# Substitutions in an antibody Fv directed at an RNA-binding S4 domain-containing protein

The target is an RNA-binding S4 domain-containing protein from Synechococcales.

Target sequence: MAVRFELRPVAELALPAPRPQRDLHTVEASQRLDAVASAGFGLSRNRMATLIREGAVRINWKVVTSPSRELAVGERVQLEGRGELRVEGVSETKRGCWRIHLIRS

Starting Fv, numbered sequentially along each chain: VH: EVQLVESGGGLVQPGGSLRLSCAASGFDLEDRSIHWVRQAPGKGLEWVAYIFALIELTSYADSVKGRFTISADTSKNTAYLQMNSLRAEDTAVYYCARMNKYYGNIFDYWGQGTLVTVSS VL: DIQMTQSPSSLSASVGDRVTITCRASQSISNFLAWYQQKPGKAPKLLIYSASSLASGVPSRFSGSRSGTDFTLTISSLQPEDFATYYCQQGYDLSGPWTFGQGTKVEIK

Folding the sequences together gives this model.
């Protein structure tokens, strides 16, 4: 038997687990809510625009109905039933597109 | 004109089953979340379940999980609540309601309600 | 689950009285609060959305306000047709359950 196991202290196991998060990276022509959120939540752009217009999307917990609303670093996007995206970073590419780092939780 | 019309209520014995229908008109049911809200005699309103067919979401109150199933037939513009293993405490008027998410997740249209009575 | 505590459970008032009904949320819900009126044998009817916005066709004697997690429905001059039960409802939750207050029955003398 070549494997040793060490038990972790019970106090570390009693700490709350961090919320599950996924790092997502996308390149979009713009920082529009519909483009970024469709990529972040894994929905078609048309379906995402419908959800936004119906009021199913919030930015920083405020209802936003404009699919063209531009996202900024630090904003949090909430979608009913799909969780939250946090805009972690935005940078311009050489081609004039935007590289966007999202945290999905 | 937006309308919601419930049907399928009636008298059923404990442990029995019943299916409620909510026929929608004046809007596409697929594009809105459709809810069931019930009211026991002389009691308040209790949210039961919803379906948001556009993004394939359903959710249930803890009191009905595992016993009730919500579904929709978008070609008939109709939502359904299949109620199984019914108990006396399920006795209520069952309302179908449309949620308006634009105005902050409020119920802007309600049906007339259908009475479900669970007794021996 | 977000609990909505509504008070009083019932009240009696005269025509012309100012009536207030309160609702307290168990956590912050921003302004995502609605008020409904329900008359006997009828479905609830929306009165107020977003804590203070008057729904279409609702008389101006109805108003809503918010202070933190405390919400108030006010009827400035009670009318005979205002005999009903009133419910608050939180719309903050994005996946449910959407919870209601226990209701306030308003009786007119």
């Amino acid at each position: 038997m070549a494997v040793r196991f060490e038990l972790r202290p019970v106090a570390e196991l009693a700490l709350p687990a961090p919320r599950p998060q996924r790092d997502l990276h996308t390149v979009e022509a713009s920082q529009r809510l519909d483009a970024v959120a469709s990529a972040g939540f894994g929905l078609s752009r048309n379906r995402m625009a419908t959800l936004i217009r119906e009021g199913a999307v919030r930015i920083n917990w405020k209802v936003v109905t404009s699919p063209s609303r531009e996202l900024a670093v630090g904003e949090r996007v909430q979608l009913e039933g799909r969780g939250e995206l946090r805009v972690e970073g935005v940078s311009e590419t050489k081609r004039g597109c935007w590289r966007i780092h999202l945290i999905r939780s | 004109e937006v309308q919601l019309v419930e049907s399928g209520g009636g008298l059923v014995q404990p442990g029995g089953s019943l299916r409620l229908s909510c026929a929608a008109s004046g809007f596409d049911l697929e594009d809105r979340s459709i809810h069931w809200v019930r009211q026991a005699p002389g009691k308040g309103l209790e949210w039961v379940a919803y379906i948001f067919a556009l993004i394939e979401l359903t959710s249930y109150a803890d009191s009905v999980k595992g016993r009730f199933t919500i579904s929709a037939d978008t070609s008939k513009n109709t939502a359904y609540l299949q109620m199984n293993s019914l108990r006396a405490e399920d006795t209520a008027v069952y309302y179908c309601a449309r949620m308006n998410k634009y105005y902050g997740n409020i119920f802007d249209y309600w049906g007339q309600g259908t009475l479900v009575t669970v007794s021996s | 689950d977000i609990q909505m505590t509504q008070s009083p459970s019932s009240l009696s008032a005269s025509v012309g009285d100012r009536v207030t009904i309160t609702c307290r949320a168990s956590q912050s819900i921003s302004n995502f609060l609605a008020w409904y009126q329900q008359k006997p044998g009828k479905a609830p009817k929306l009165l107020i959305y977003s804590a203070s916005s008057l729904a279409s066709g609702v008389p101006s004697r109805f108003s809503g306000s918010r202070s933190g997690t405390d919400f108030t429905l006010t009827i400035s001059s009670l009318q005979p047709e205002d005999f009903a039960t009133y419910y608050c409802q939180q719309g903050y939750d994005l996946s449910g359950p959407w919870t209601f207050g226990q209701g306030t029955k308003v009786e007119i003398k």

All structures and outcomes described here are computed predictions, and none comes from an assay.

## 1. VH L57->F

The CDR-H2 substitution VH L57->F is expected to enhance affinity. Both side chains rest against target G81, but the flat ring may cover this glycine better. VH F52 and I55 also gain contact with target E80, and VL S95 forms a hydrogen bond to the G81 backbone. This variant becomes the current lead.

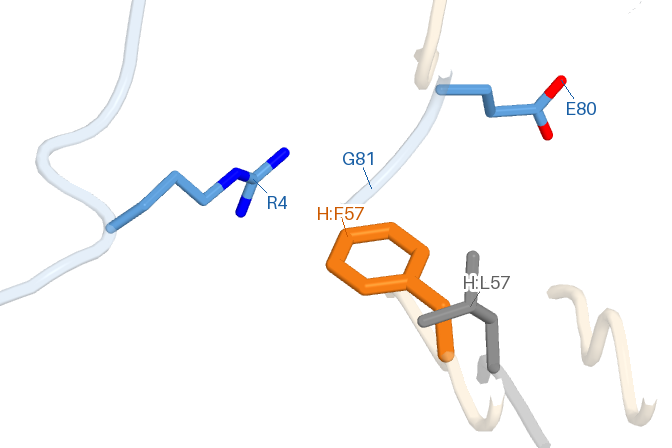
VH L57->F near target E80 and G81, with the old side chain in gray, the new one in orange and target residues in blue. These views use one predicted model apiece and draw its polar contacts as dashes; some don't hold up in repeat predictions, and the text doesn't count them.

## 2. VH F52->L, I55->V and Y102->F

Together, VH F52->L, I55->V and Y102->F are predicted to be strongly deleterious. In the current lead, VH F52 and I55 cover target L51 and E80, while VH Y102 touches target T65 and shares a backbone hydrogen bond with E54. Shrinking two neighbouring hydrophobic residues could loosen the fit, but no reliable bound structure emerges to show this. The set is discarded.

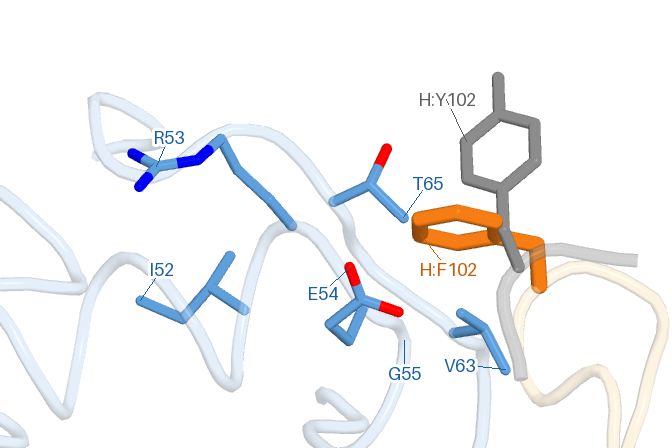
VH Y102->F near target E54, G55 and T65.

## 3. VL F32->W

VL F32->W, in CDR-L1, is expected to reduce affinity sharply. The phenylalanine lies against target R58 and V63. Tryptophan offers similar chemistry on a larger ring, yet the model cannot place this variant with confidence, leaving the loss unexplained. The current lead stands.

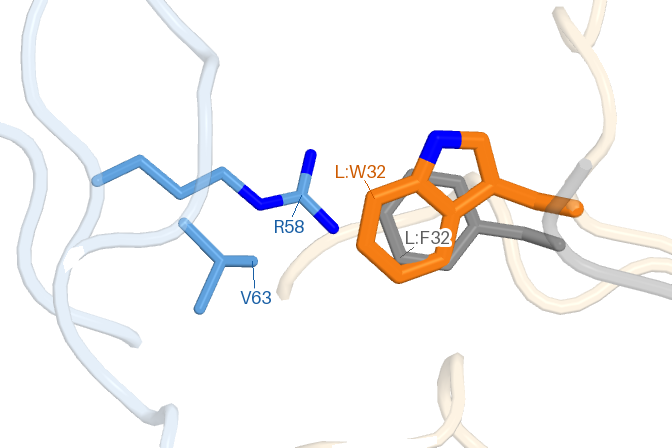
VL F32->W beside target R58 and V63.

## 4. VH L54->I

The predicted effect of VH L54->I is neutral. Leucine meets target R47, T50 and L51 on a helix, and its isomer keeps the latter two, while VH I55 loses contact with target E80. Either aliphatic shape seems acceptable in this setting, and the substitution is not adopted.

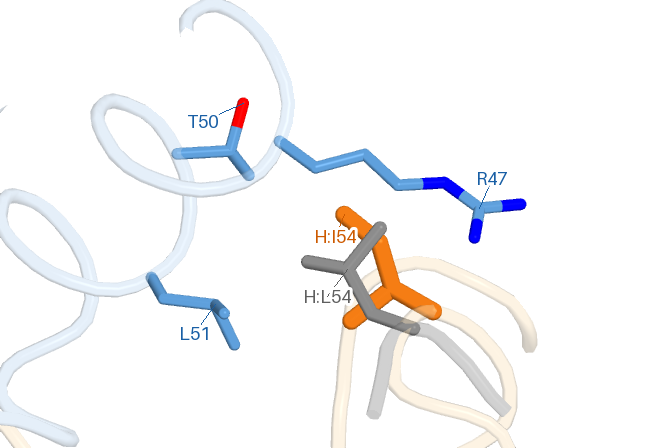
VH L54->I against target R47, T50 and L51.

## 5. VH F52->M and K101->Y, VL Y92->V and L94->N

Combining VH F52->M and K101->Y with VL Y92->V and L94->N is predicted to be highly deleterious. No dependable complex results, and the set is dropped. Tyrosine cannot reproduce the salt bridge from VH K101 to target E80, and polar asparagine may poorly replace VL L94 against target R58, Q78 and E80. These are plausible causes, but the four effects cannot be separated.

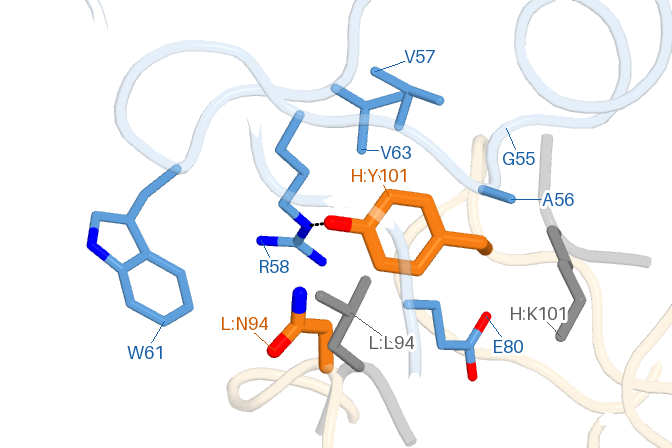
VH K101->Y and VL L94->N near target R58, W61 and E80.

## 6. VH E56->K and N105->H, VL S95->A

A large reduction in affinity is expected from VH E56->K and N105->H with VL S95->A. VH E56 and N105 only graze target R47 and R58, respectively. Lysine could repel R47, and alanine lacks the hydroxyl through which VL S95 bonds to target G81. Without a credible bound model these remain inferences, and nothing is carried forward.

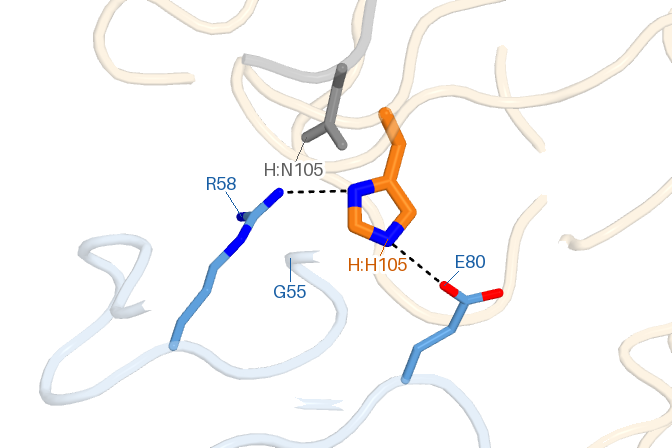
VH N105->H near target G55, R58 and E80.

## 7. VH D31->E and Y102->L, VL F32->W and L94->I

VH D31->E and Y102->L with VL F32->W and L94->I are predicted to be beneficial. The longer VH E31 reaches target T50. VH L102 rests on target E54, giving up the tyrosine's backbone hydrogen bond and T65 contact, and VH F52 gains target A56. VL I94 adds target W61 to the leucine's partners, while VL W32 retains R58 and V63.

No single substitution can take the credit, and all four enter the current lead. Tryptophan at VL 32, so costly alone in trial 3, is tolerated in this company.

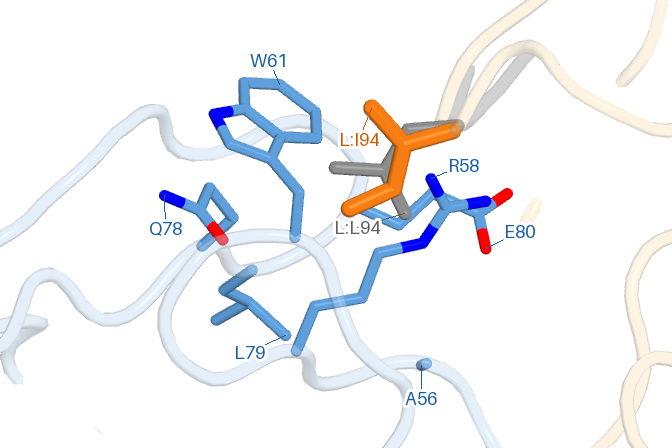
VL L94->I among target R58, W61, Q78 and E80.

## 8. VH L54->I

On the new background, VH L54->I is expected to enhance affinity. Isoleucine now keeps target R47, T50 and L51, although a backbone hydrogen bond to R47 and the contact of VH I55 with target E80 are lost. The contacts do not explain the gain, and the contrast with trial 4 suggests that the preferred shape depends on the surrounding residues. The current lead acquires VH I54.

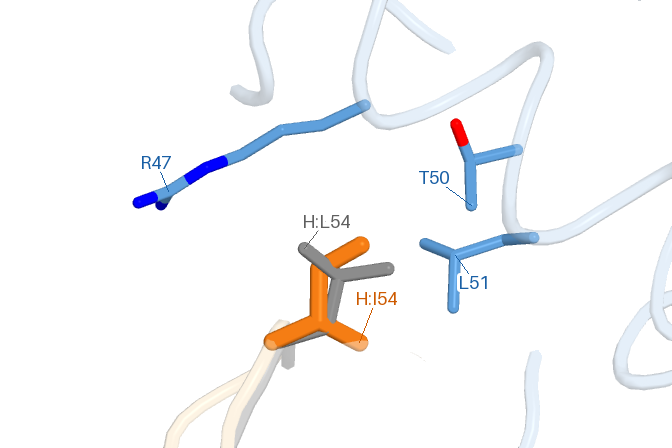
VH L54->I beside target R47, T50 and L51.

## 9. VL N31->D

VL N31->D is predicted to leave affinity essentially unchanged. Neither residue at this CDR-L1 position makes lasting contact with the target, so the added charge probably has no partner. Asparagine stays.

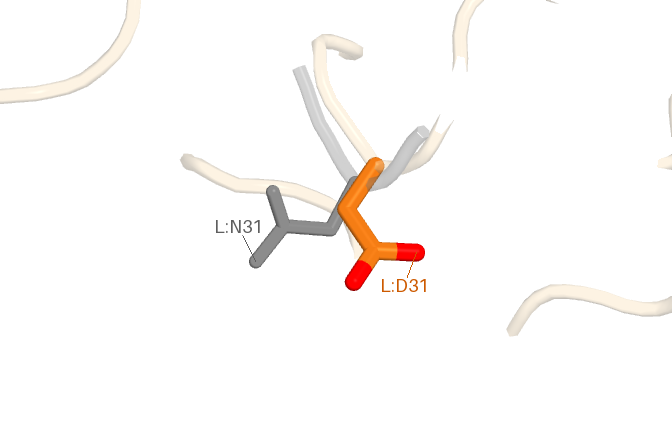
VL N31->D, with no target residue close enough to be drawn.

## 10. VL I94->W

In CDR-L3, VL I94->W is predicted to be deleterious. Tryptophan adds target W61 and L79 to the existing R58, Q78 and E80 contacts. However, the hydrogen bonds from VL Y92 to target R58 and from VL S95 to target G81 disappear, as does the contact of VL W32 with target V63. The bulky ring appears to displace its neighbours, and isoleucine is retained.

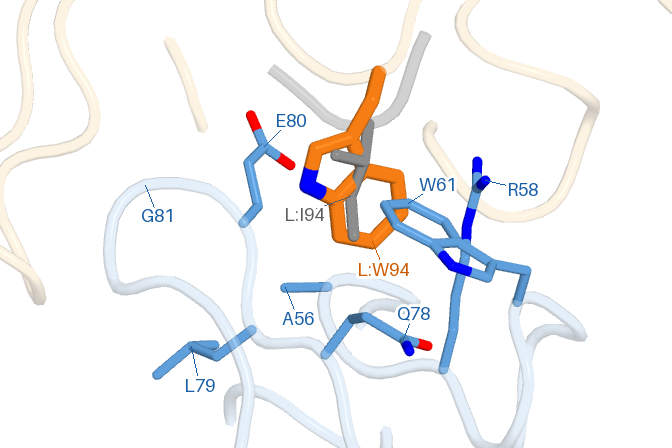
VL I94->W among target R58, W61, Q78, L79 and E80.

## 11. VH F52->L

Alone, VH F52->L has a neutral predicted effect. Leucine keeps target E80 but loses L51 and A56, while VH I55 gains target L43, G81 and R82, perhaps compensating. This suggests that the substitution does not by itself account for trial 2, although the background differs. The current lead keeps phenylalanine.

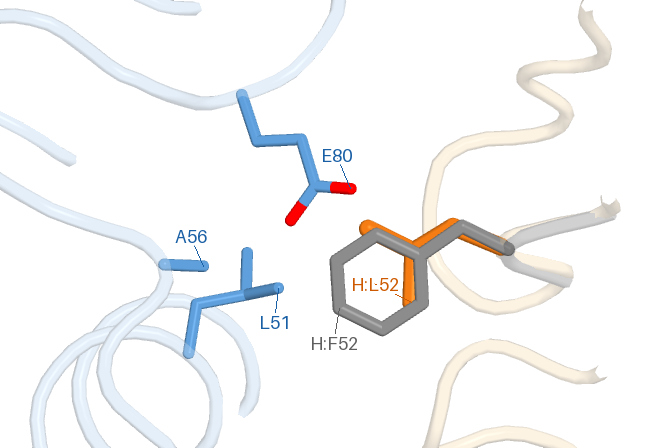
VH F52->L near target L51, A56 and E80.

## 12. VH N105->S, VL D93->R, I94->T and S95->Y

VH N105->S with VL D93->R, I94->T and S95->Y is expected to reduce affinity greatly. The model finds no trustworthy binding arrangement, and the set is rejected. VH N105 and VL D93 only brush target R58, so the likelier causes are a smaller, more polar residue at VL 94 and a bulky replacement for the serine bonded to target G81. Neither is tested alone here.

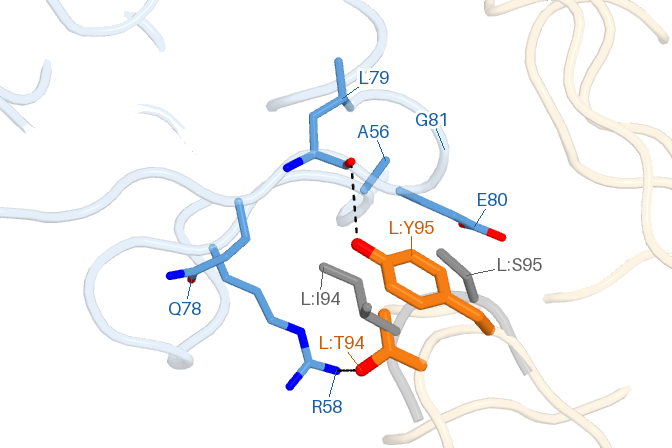
VL I94->T and S95->Y near target R58, Q78, E80 and G81.

## 13. VH R32->K and I106->S, VL D93->K

The combination of VH R32->K and I106->S with VL D93->K is predicted to be beneficial. VH K32 preserves the salt bridge to target E54, VH 106 remains off the interface, and VL 93 still only skims target R58. VH I55 gains target G81, but VH E31 comes close to the like-charged target E54. These modest shifts do not explain the improvement. All three substitutions pass into the current lead.

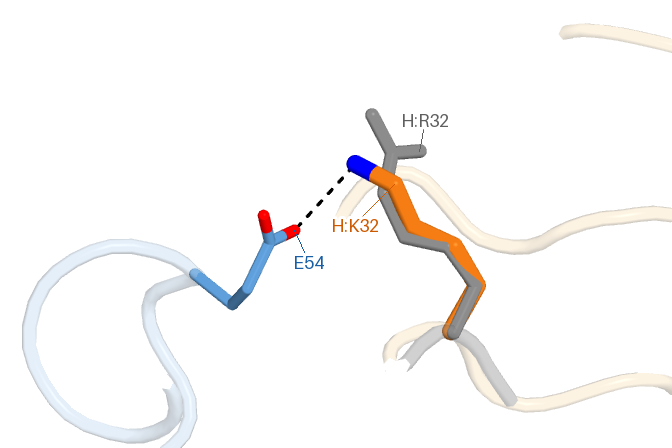
VH R32->K beside target E54.

## 14. VH F52->L, VL G91->A and W98->V

Little change in affinity is expected from VH F52->L with VL G91->A and W98->V. VH L52 again loses target L51 and A56, while VH I55 gains target L43 and VH S33 forms a hydrogen bond to target E80. VL I94 exchanges target W61 for L79. The two substituted VL positions had little or no target contact to lose. Gains and losses seem to balance, and the set is not adopted.

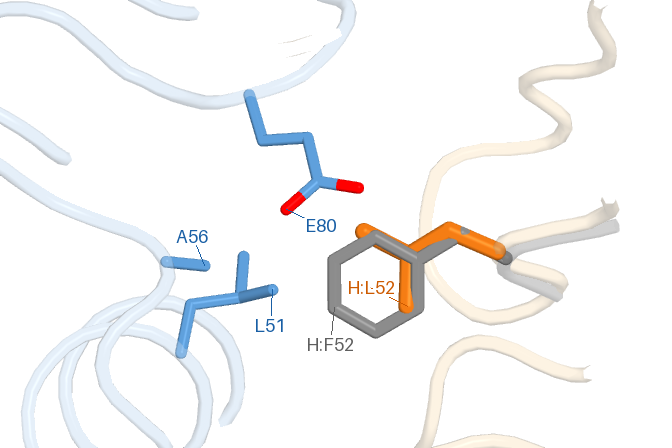
VH F52->L with target L51, A56 and E80.

## 15. VL W32->F

The reversion VL W32->F is predicted to be neutral. Phenylalanine keeps target R58 but loses V63. Either ring therefore seems adequate on this background, so tryptophan is unlikely to be what sustains the gain of trial 7. The current lead is unchanged.

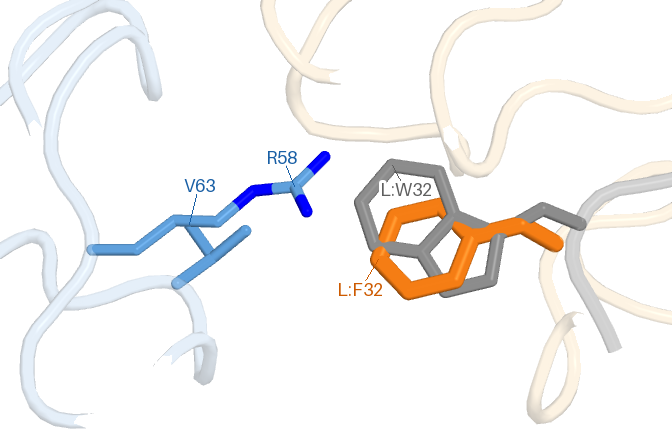
VL W32->F near target R58 and V63.

## 16. VH Y50->L

VH Y50->L, in CDR-H2, is expected to reduce affinity. Tyrosine donates a hydrogen bond to target E80, whereas leucine has no hydroxyl and scarcely reaches it. VH F57 gains contact with E80, but VH K101 no longer packs against that residue and VH I55 loses target G81. The tyrosine probably helps organize this region, and it is retained.

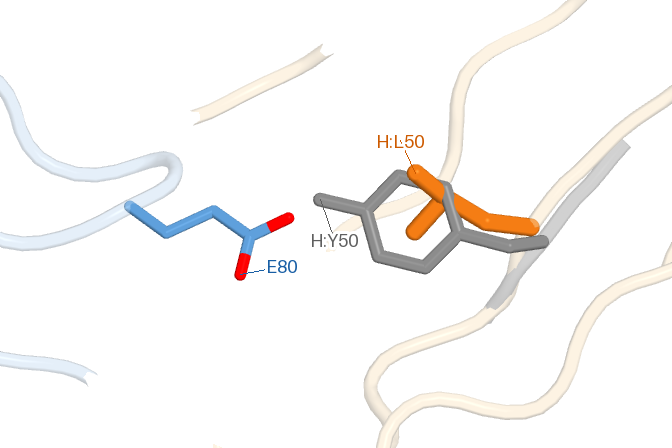
VH Y50->L beside target E80.

## The resulting design and what the target favors

The best design is the lead from trial 13. It carries VH D31->E, R32->K, L54->I, L57->F, Y102->L and I106->S, with VL F32->W, D93->K and L94->I. Its interface is confidently modelled, and its predicted affinity is far better than that of the starting Fv.

Final sequence: VH: EVQLVESGGGLVQPGGSLRLSCAASGFDLEEKSIHWVRQAPGKGLEWVAYIFAIIEFTSYADSVKGRFTISADTSKNTAYLQMNSLRAEDTAVYYCARMNKLYGNSFDYWGQGTLVTVSS VL: DIQMTQSPSSLSASVGDRVTITCRASQSISNWLAWYQQKPGKAPKLLIYSASSLASGVPSRFSGSRSGTDFTLTISSLQPEDFATYYCQQGYKISGPWTFGQGTKVEIK

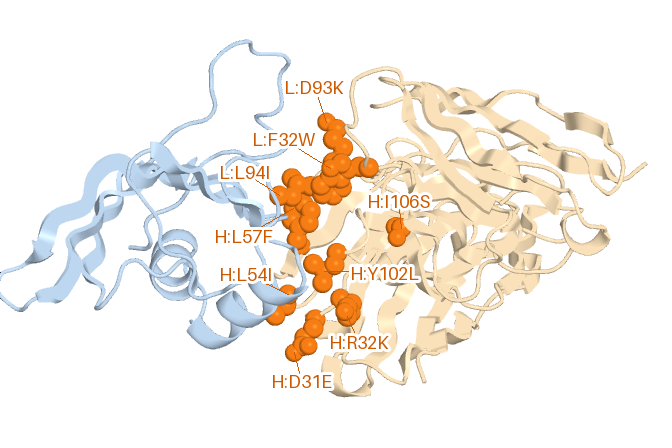
The whole final complex, with the target in pale blue, the binder in pale orange and side chains that differ from the start as orange spheres.

Around the target loop at E80 and G81, the predictions favor a hydrogen-bonding tyrosine at VH 50 and an aromatic ring at VH 57, both supported by single substitutions. The best design also keeps the VH K101 salt bridge to E80 and the VL S95 hydrogen bond to G81, although these residues are varied only in groups.

Along the target helix, the models favor hydrophobic residues at VH 52, 54 and 55 around L51, with isoleucine at VH 54 in the final context. Complementary charges flank this patch: VH E30 pairs with target R47, and VH K32 with target E54. Around target R58, they favor a medium-sized aliphatic residue at VL 94, an aromatic one at VL 32 and an intact backbone hydrogen bond from VL Y92.

The predictions argue against leucine at VH 50, tryptophan at VL 94 and combinations that remove the polar contacts to target E80 or G81. They also caution against judging a substitution by its added contacts or by a single background, since the same change can fare differently once other residues differ.